The target is an SCP2 domain-containing protein from Chloroflexota.

Target sequence: MATREELREALADYVKRGQANERVRRTLKNWNCVMHLQAEDVPGASFTMTITDGELGEIQDGLVGDAADLIIRGNSEDLANIFWGDENPASNYMQGAIKVQGSQDDVMRLDAMAMFIFLDR

Starting minibinder sequence: MESLAELYERFTEIAKKLLEEAGEDFEFDPEKFTKDDVLDILEEIIEAVSGDSFEYLIELFSIAYDLYKYFNS

In silico complex, binder last:
Amino acid sequence: MATREELREALADYVKRGQANERVRRTLKNWNCVMHLQAEDVPGASFTMTITDGELGEIQDGLVGDAADLIIRGNSEDLANIFWGDENPASNYMQGAIKVQGSQDDVMRLDAMAMFIFLDR
Amino acid sequence: MESLAELYERFTEIAKKLLEEAGEDFEFDPEKFTKDDVLDILEEIIEAVSGDSFEYLIELFSIAYDLYKYFNS
């Protein structure tokens, strides 16, 4: 189990790397998405990640807005490991450990962004 | 853990199918396969392919992660 603060640190680092990544900006420049992230095992461990025209915003505490384009749910440890790049995100949601709700286009772009961030380290 | 040769074969097989469906004929050089090649291919696929091939794309991203782990091992 990861703490709320440990998960937030993983997300903040992921976002910082995404903000600096030229492939994210170039390839996803037409992508606008509000993402809600929810650790089901830790009360209050919910976050919002937003991308606007390929630019990731700062991680926000809680579920900001009335709705999201992507909803990502899982336990805190799996989520933190995924955003650190320590677990395969595609393998996790194929096995049902991480639940992702949203359009196929948004899920595809989420996966692409993760690969750009992890591979361009 | 799969070898680089096994990962390369699986990755390029799917990438070639996706690019050919988008009307592109793309050749891969197995002796010059680097993580920059993975990134370039993923960028090309995202720009060329819609969500119609979602299952192939998810498998491709899974292999890309395994390549990432290989290159950083």

All structures and binding effects described here are computed predictions, and none was measured in an experiment.

The first design changed the binder at two places, E43Q in helix 2 and L57A in helix 3. E43 had formed salt bridges with the target's R23 and R26, hydrogen-bonded to its T27 and touched its F116, while L57 had rested on its M108. The pair was expected to leave binding about the same, and the start remained the running best. Q43 hydrogen-bonded to target R23, R26 and T27, and A57 still reached M108. Neutral hydrogen bonds apparently could stand in for the salt bridges.

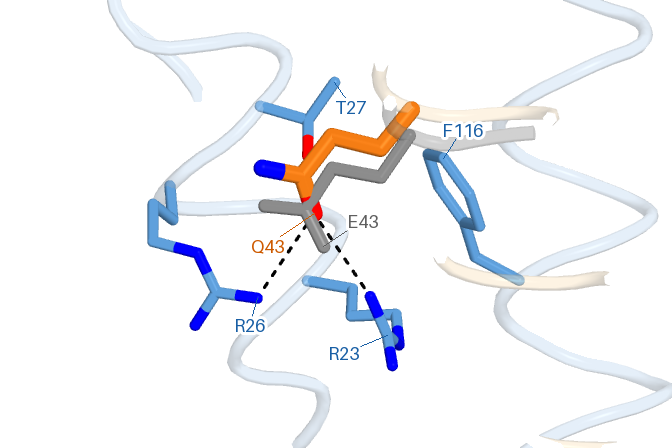
E43Q, with the old side chain in gray, the new one in orange and target R23, R26, T27 and F116 in blue. Throughout, dashed lines are the polar contacts of just the one model drawn; the text goes by what most predictions agree on, which may be fewer bonds.

L39D and I46A came next, both in helix 2. L39 had lain against target R23, F116 and L119, and I46 against target T27, M108 and A112. These changes were expected to hurt greatly and were dropped. The binder could not be placed reliably on the target. A carboxylate beside nonpolar residues and a much shorter side chain at 46 were both plausible causes.

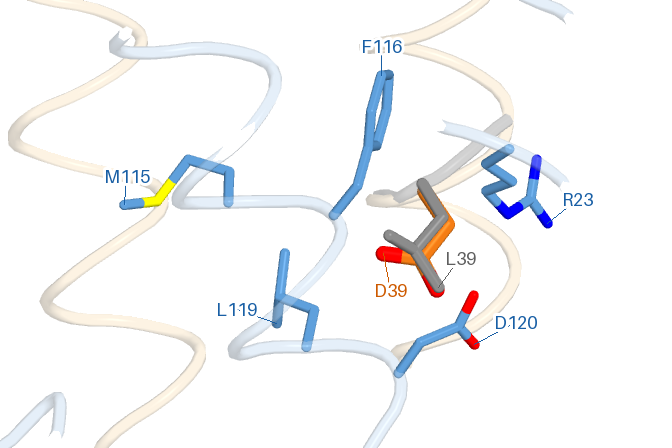
L39D, laid onto the earlier design's pose, near target R23, F116, L119 and D120.

E43D alone shortened the acid that paired with the target's R23 and R26. It was expected to hurt, so the glutamate stayed. D43 kept the salt bridges but lost the hydrogen bond to target T27 and the contact with F116. Since glutamine, which matches glutamate in length, had been tolerated, reach seemed to matter more than charge here.

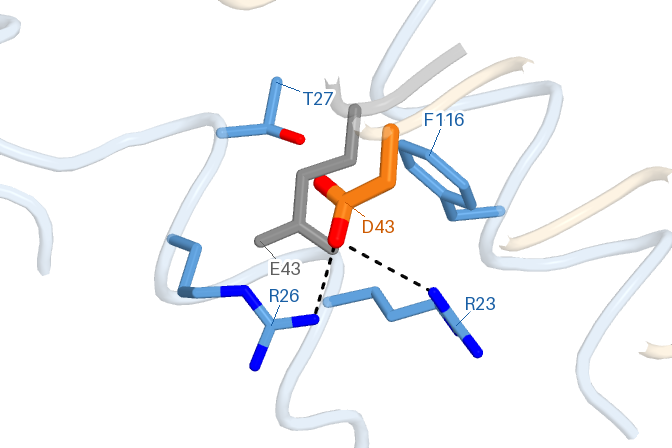
E43D beside target R23, R26, T27 and F116.

In helix 3, F54W, S62A and Y65N were combined. F54 had touched target Q104 and V107, and S62 had hydrogen-bonded to target N88. Y65 had hydrogen-bonded to the target backbone at G85 to E87, with its ring against N88, P89, M115 and F118. The combination was predicted to hurt and was set aside. W54 met target V107, M108 and D111, but A62 made no lasting contact and N65 touched only N88. Losing the ring at 65 was a likely cost, though it was not tested alone.

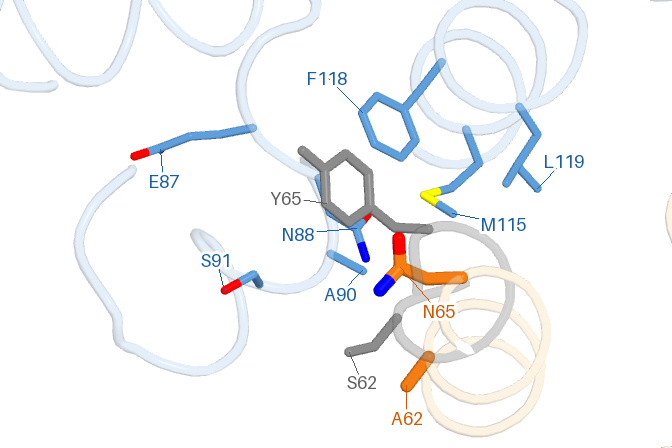
Y65N and S62A near target E87, N88, M115 and F118.

Another design paired D40Q, at a helix 2 salt bridge to target R23, with Y65L, at the ring lying along the target's G85 to N88 loop. Expected to hurt, it was not kept. Q40 only grazed R23, and L65 held target N88, M115 and F118 without reaching G85 to E87 or P89. Either the lost charge pair or the reduced coverage of the loop could have been responsible.

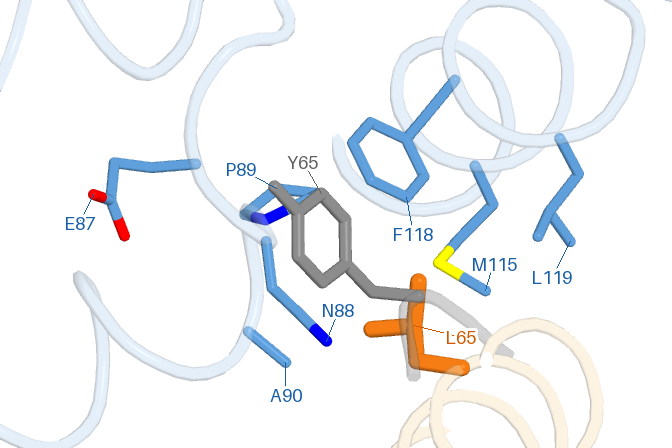
Y65L among target E87, N88, P89, M115 and F118.

Y65F removed only the hydroxyl that bonded to the target's loop backbone. No real difference in binding was predicted, and the start remained the running best. F65 lost the hydrogen bonds but preserved the tyrosine's packing. This suggested that the ring did most of the work, perhaps because an exposed backbone can bond to water about as well as to a hydroxyl.

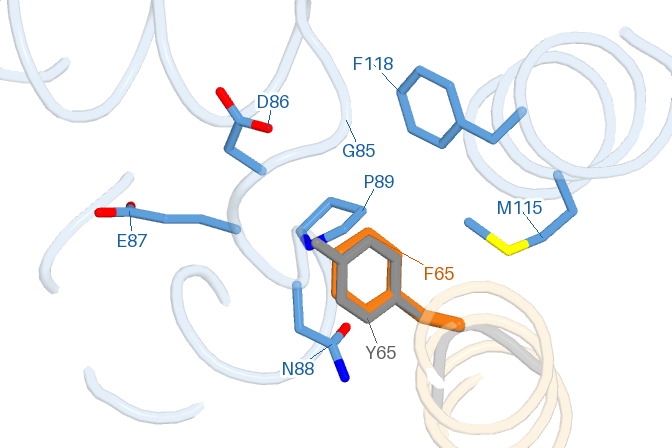
Y65F beside target G85 to P89, M115 and F118.

Y65N then returned with S50K and F61Y. S50, in the binder's loop, had only brushed target D105 and M108, whereas F61 in helix 3 had sat on target M108, D111 and A112. The set was expected to hurt and was discarded. K50 found no stable partner, Y61 lay on target D111 and M115, and N65 again touched only N88. Every design without an aromatic ring at 65 had now fared worse, although always with other changes present.

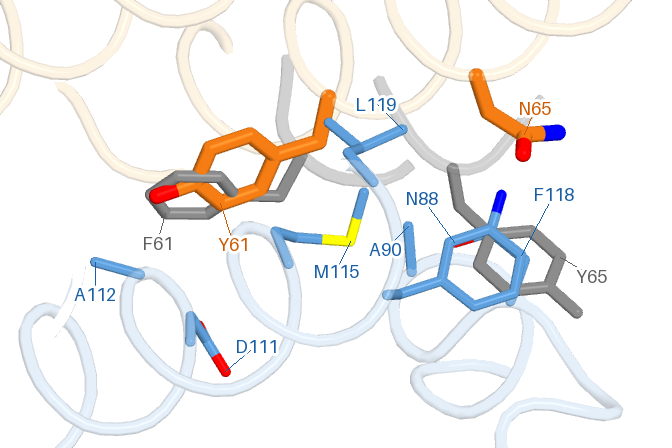
Y65N and F61Y near target N88, D111, A112, M115 and F118.

I46V trimmed one carbon from the helix 2 residue that touched target T27, M108 and A112. This was expected to help, and the design became the running best. V46 retained only the contact with T27, so the contacts did not explain the gain. A smaller branched side chain may have let the helix settle more comfortably.

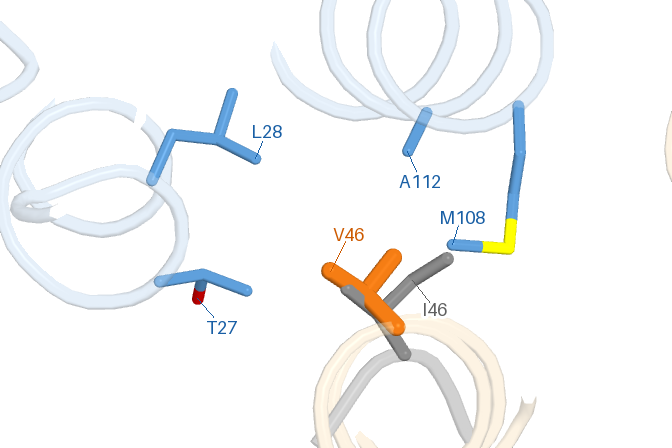
I46V near target T27, L28, M108 and A112.

Onto that design went S53Y, at a loop position with no steady target contact, and I58L, where helix 3 met target Y93 and M94. Together they were predicted to help, and both were carried forward. Y53 stayed clear of the target, and L58 touched the same residues as before. Leucine's different branching may have suited the site or the helix, but neither change could be credited alone.

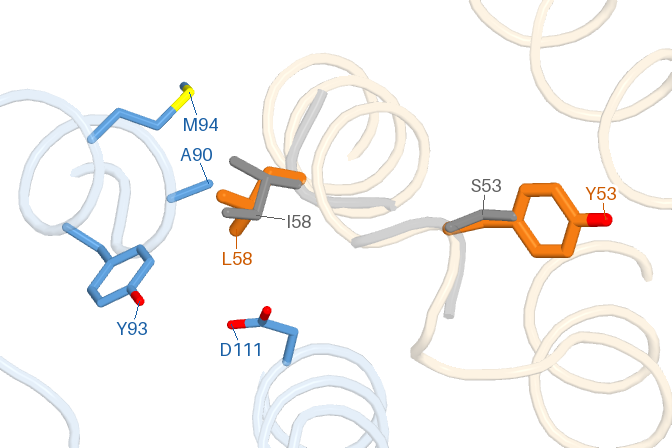
I58L and S53Y with target A90, Y93, M94 and D111.

L39A, I41T and E47K followed, all in helix 2. L39 had been touching target R23, F116, L119 and D120, while I41 and E47 had no lasting target contacts. The changes were expected to help and gave a new running best. A39 touched only R23, and T41 and K47 remained unengaged. Nearby, binder V38 gained contact with target L119 and binder K35 bonded to the backbone of target R121, although binder F71 left L119. Less bulk at 39 possibly let this end of the helix sit differently.

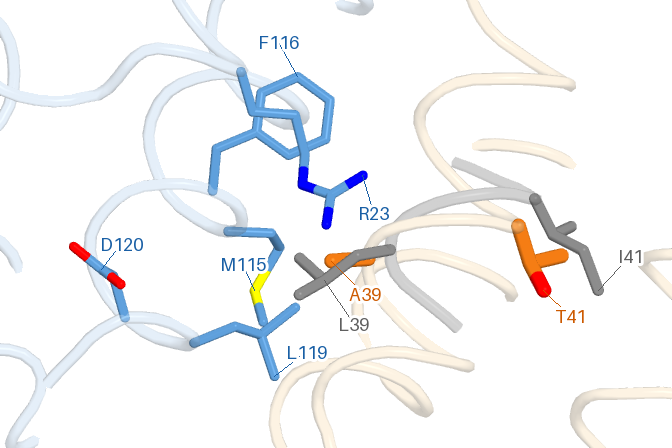
L39A and I41T with target R23, F116, L119 and D120.

The next changes were D36E, at a helix 2 residue that only skimmed target R23, and L58M, at one resting on target A90, Y93 and M94. They were expected neither to help nor to hurt, and were not adopted. The longer E36 formed a salt bridge with R23, while M58 touched target M94 and D111. An exposed salt bridge may have added little, or the effects may have cancelled.

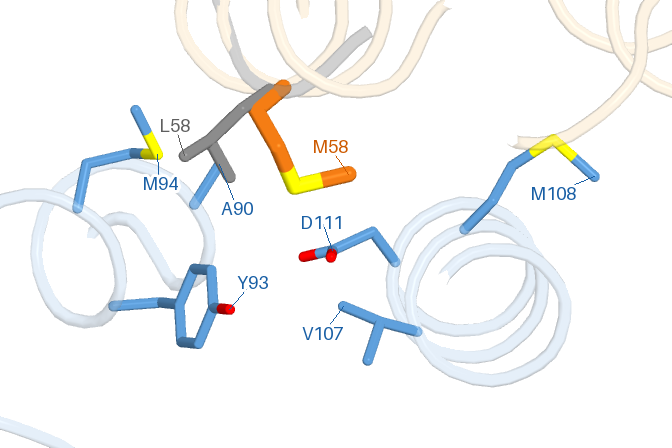
L58M among target A90, Y93, M94 and D111.

Y68K alone replaced the helix 3 tyrosine that lay on target F118 and L119. The prediction was that it would hurt badly, and the tyrosine stayed. K68 still touched both residues and even hydrogen-bonded to the target backbone at F118 and R121, while binder K35 and V38 lost their holds on R121 and L119. A flexible, charged chain was probably a poor cover for this nonpolar patch, despite the new hydrogen bonds.

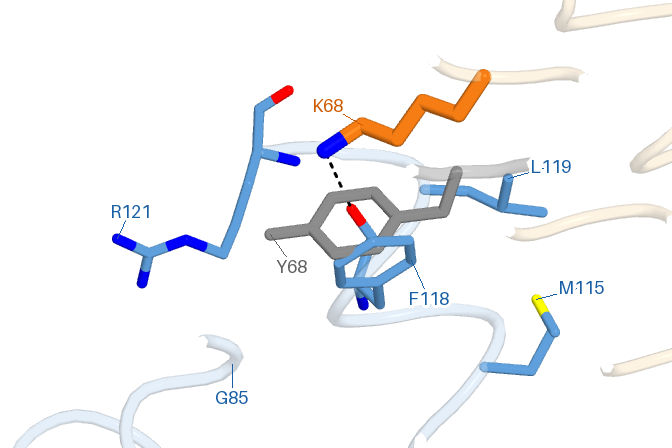
Y68K beside target F118, L119 and R121.

Y68K was also tried with L58M, altering both the ring on target F118 and L119 and the leucine on target A90, Y93 and M94. This design too was expected to hurt greatly and was dropped. K68 touched only target F118, and M58 only target D111. Given its effect alone, the lysine was the likelier cause.

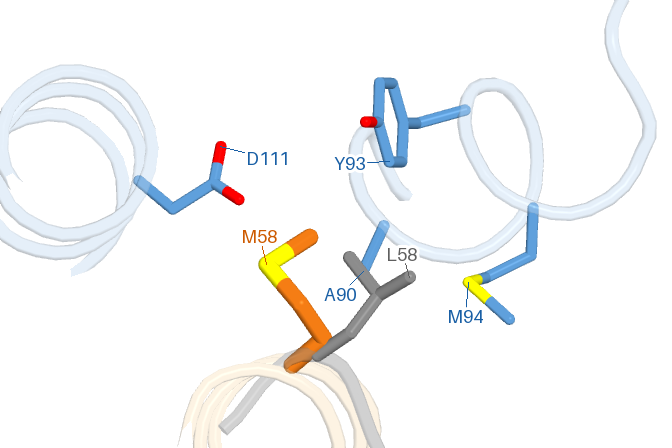
L58M with target A90, Y93, M94 and D111.

A39K and F61M changed the small residue next to target R23 and the ring on target M108, D111 and A112. They were predicted to hurt severely, leaving the running best in place. K39 formed a salt bridge with target D120 but brought its positive charge close to R23, and M61 lost M108. Charge repulsion and the missing flat ring may both have contributed.

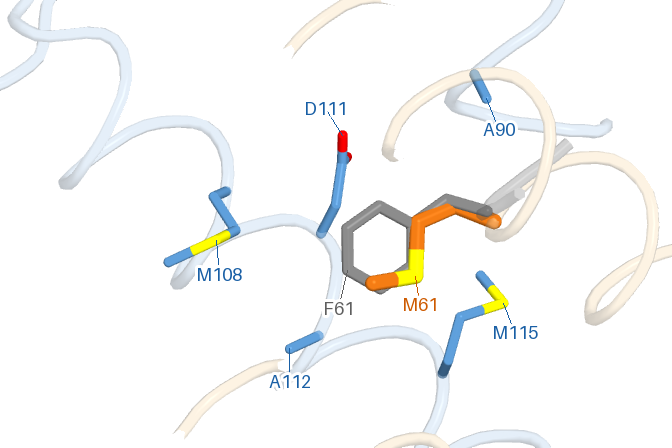
F61M near target M108, D111, A112 and M115.

K35Y, F61H and Y65F were then combined. K35 in helix 2 had touched target L119 and bonded to the R121 backbone, F61 had covered target M108, D111 and A112, and Y65 had lined the target's loop. The trio was expected to hurt a great deal and was not kept. Y35 lost the backbone bond, as F65 lost its bonds to the loop. H61 hydrogen-bonded to D111 but left M108 and A112. Because Y65F alone had been neutral in the starting design, suspicion fell on the other two changes.

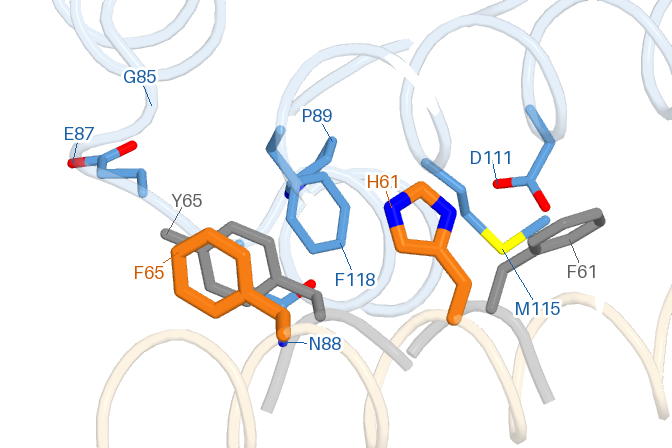
Y65F and F61H among target E87, N88, D111, M115 and F118.

Within helix 3, E55W enlarged a residue with no steady target contact, and L57I reshaped the one on target M108. Predicted binding stayed about level, and neither was retained. W55 reached target Y93 and M94, and I57 kept M108. However, the backbone bond from binder G51 to target D105 disappeared along with some packing elsewhere, which may have offset the added surface.

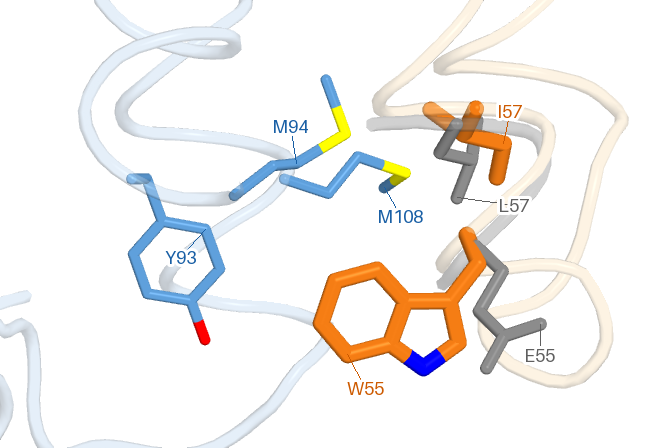
E55W and L57I near target Y93, M94 and M108.

E55W was next paired with Y68K, the change at the ring covering target F118 and L119. Expected to hurt substantially, the design was discarded. W55 hardly reached target Y93, and K68 still lay on F118 and L119. As in the other designs with this lysine, touching the patch seemed insufficient without the ring.

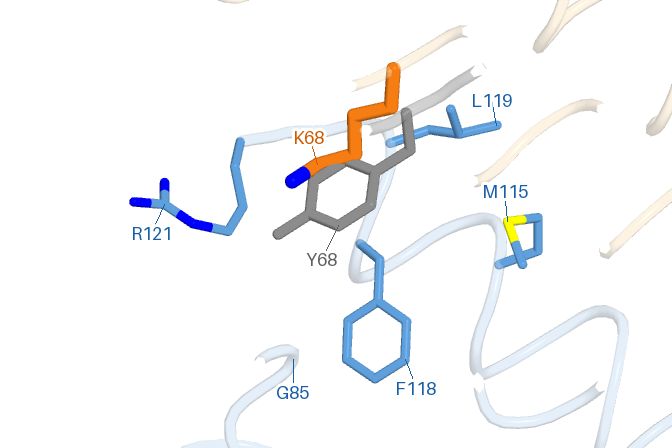
Y68K with target M115, F118, L119 and R121.

V49S in the binder's loop joined D66H and K69Q in helix 3. The old residues had made only glancing contacts with the target: V49 with M108, D66 with N88, and K69 with G85 and D86. The changes were expected to hurt greatly and were dropped. S49 and H66 remained marginal and Q69 had no stable contact, while binder K35 lost its bond to target R121 and binder L58 left target A90. These small shifts did not readily explain so large an effect.

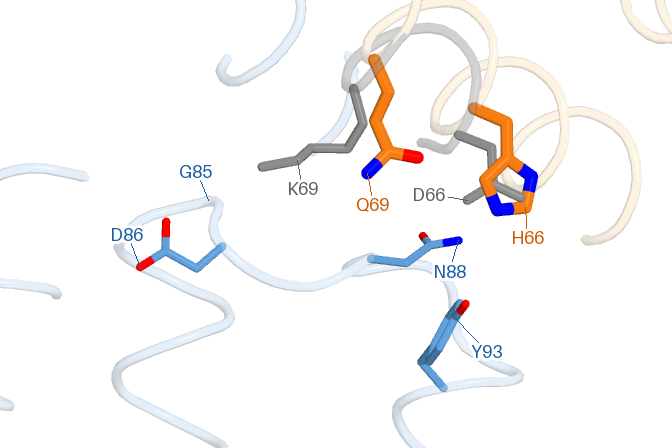
D66H and K69Q near target G85, D86, N88 and Y93.

Another design brought together L42F, E43L and D52Q. In helix 2, L42 had rested on target M115 and E43 had bonded to target R23, R26 and T27, while D52 in the loop had grazed target Q104. The set was predicted to hurt severely and was not adopted. No dependable bound arrangement emerged. Leucine could not have supplied the polar bonds of glutamate or glutamine, and phenylalanine may have crowded M115.

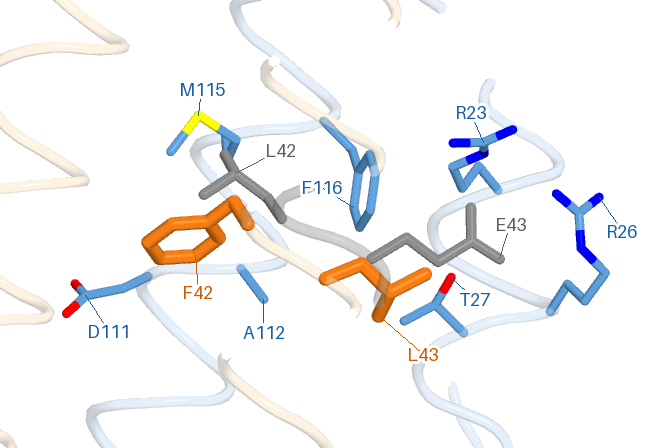
E43L and L42F with target R23, R26, T27, M115 and F116.

The best design overall carried L39A, I41T, I46V, E47K, S53Y and I58L, which together were expected to help binding greatly relative to the start.

Final sequence: MESLAELYERFTEIAKKLLEEAGEDFEFDPEKFTKDDVADTLEEIVKAVSGDYFEYLLELFSIAYDLYKYFNS

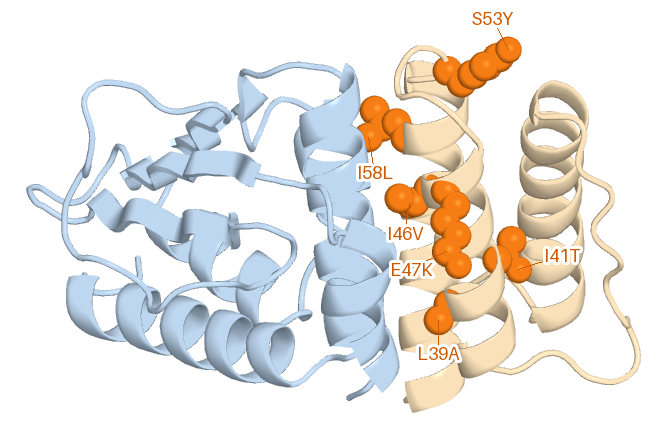
The whole final complex, with the target in pale blue, the binder in pale orange and the side chains that differ from the start as orange spheres.

Against this target, the predictions favored a binder with aromatic rings along helix 3: F61 on target M108, D111 and A112, tyrosine or phenylalanine at 65 against the target's G85 to P89, and Y68 on target F118 and L119. The evidence was most direct at 68, since the rings at 61 and 65 were lost only alongside other changes. On helix 2, they favored a long polar side chain at 43, glutamate or glutamine, able to reach target T27 as well as R23 and R26. Compact residues suited its neighborhood, with valine at 46 and, as part of a combined change, alanine at 39. The best design also had binder D40 paired with target R23, L42 on target M115, L58 on target Y93 and M94, and S62 bonded to target N88.

The predictions disfavored lysine at binder position 68 and aspartate at 43. Less certainly, they disfavored either charge at 39, leucine at 43, replacement of F61 and a nonaromatic residue at 65. An added salt bridge or hydrogen bond was no assurance of better predicted binding, and the gains came from designs that trimmed or reshaped nonpolar side chains while leaving the aromatic contacts in place.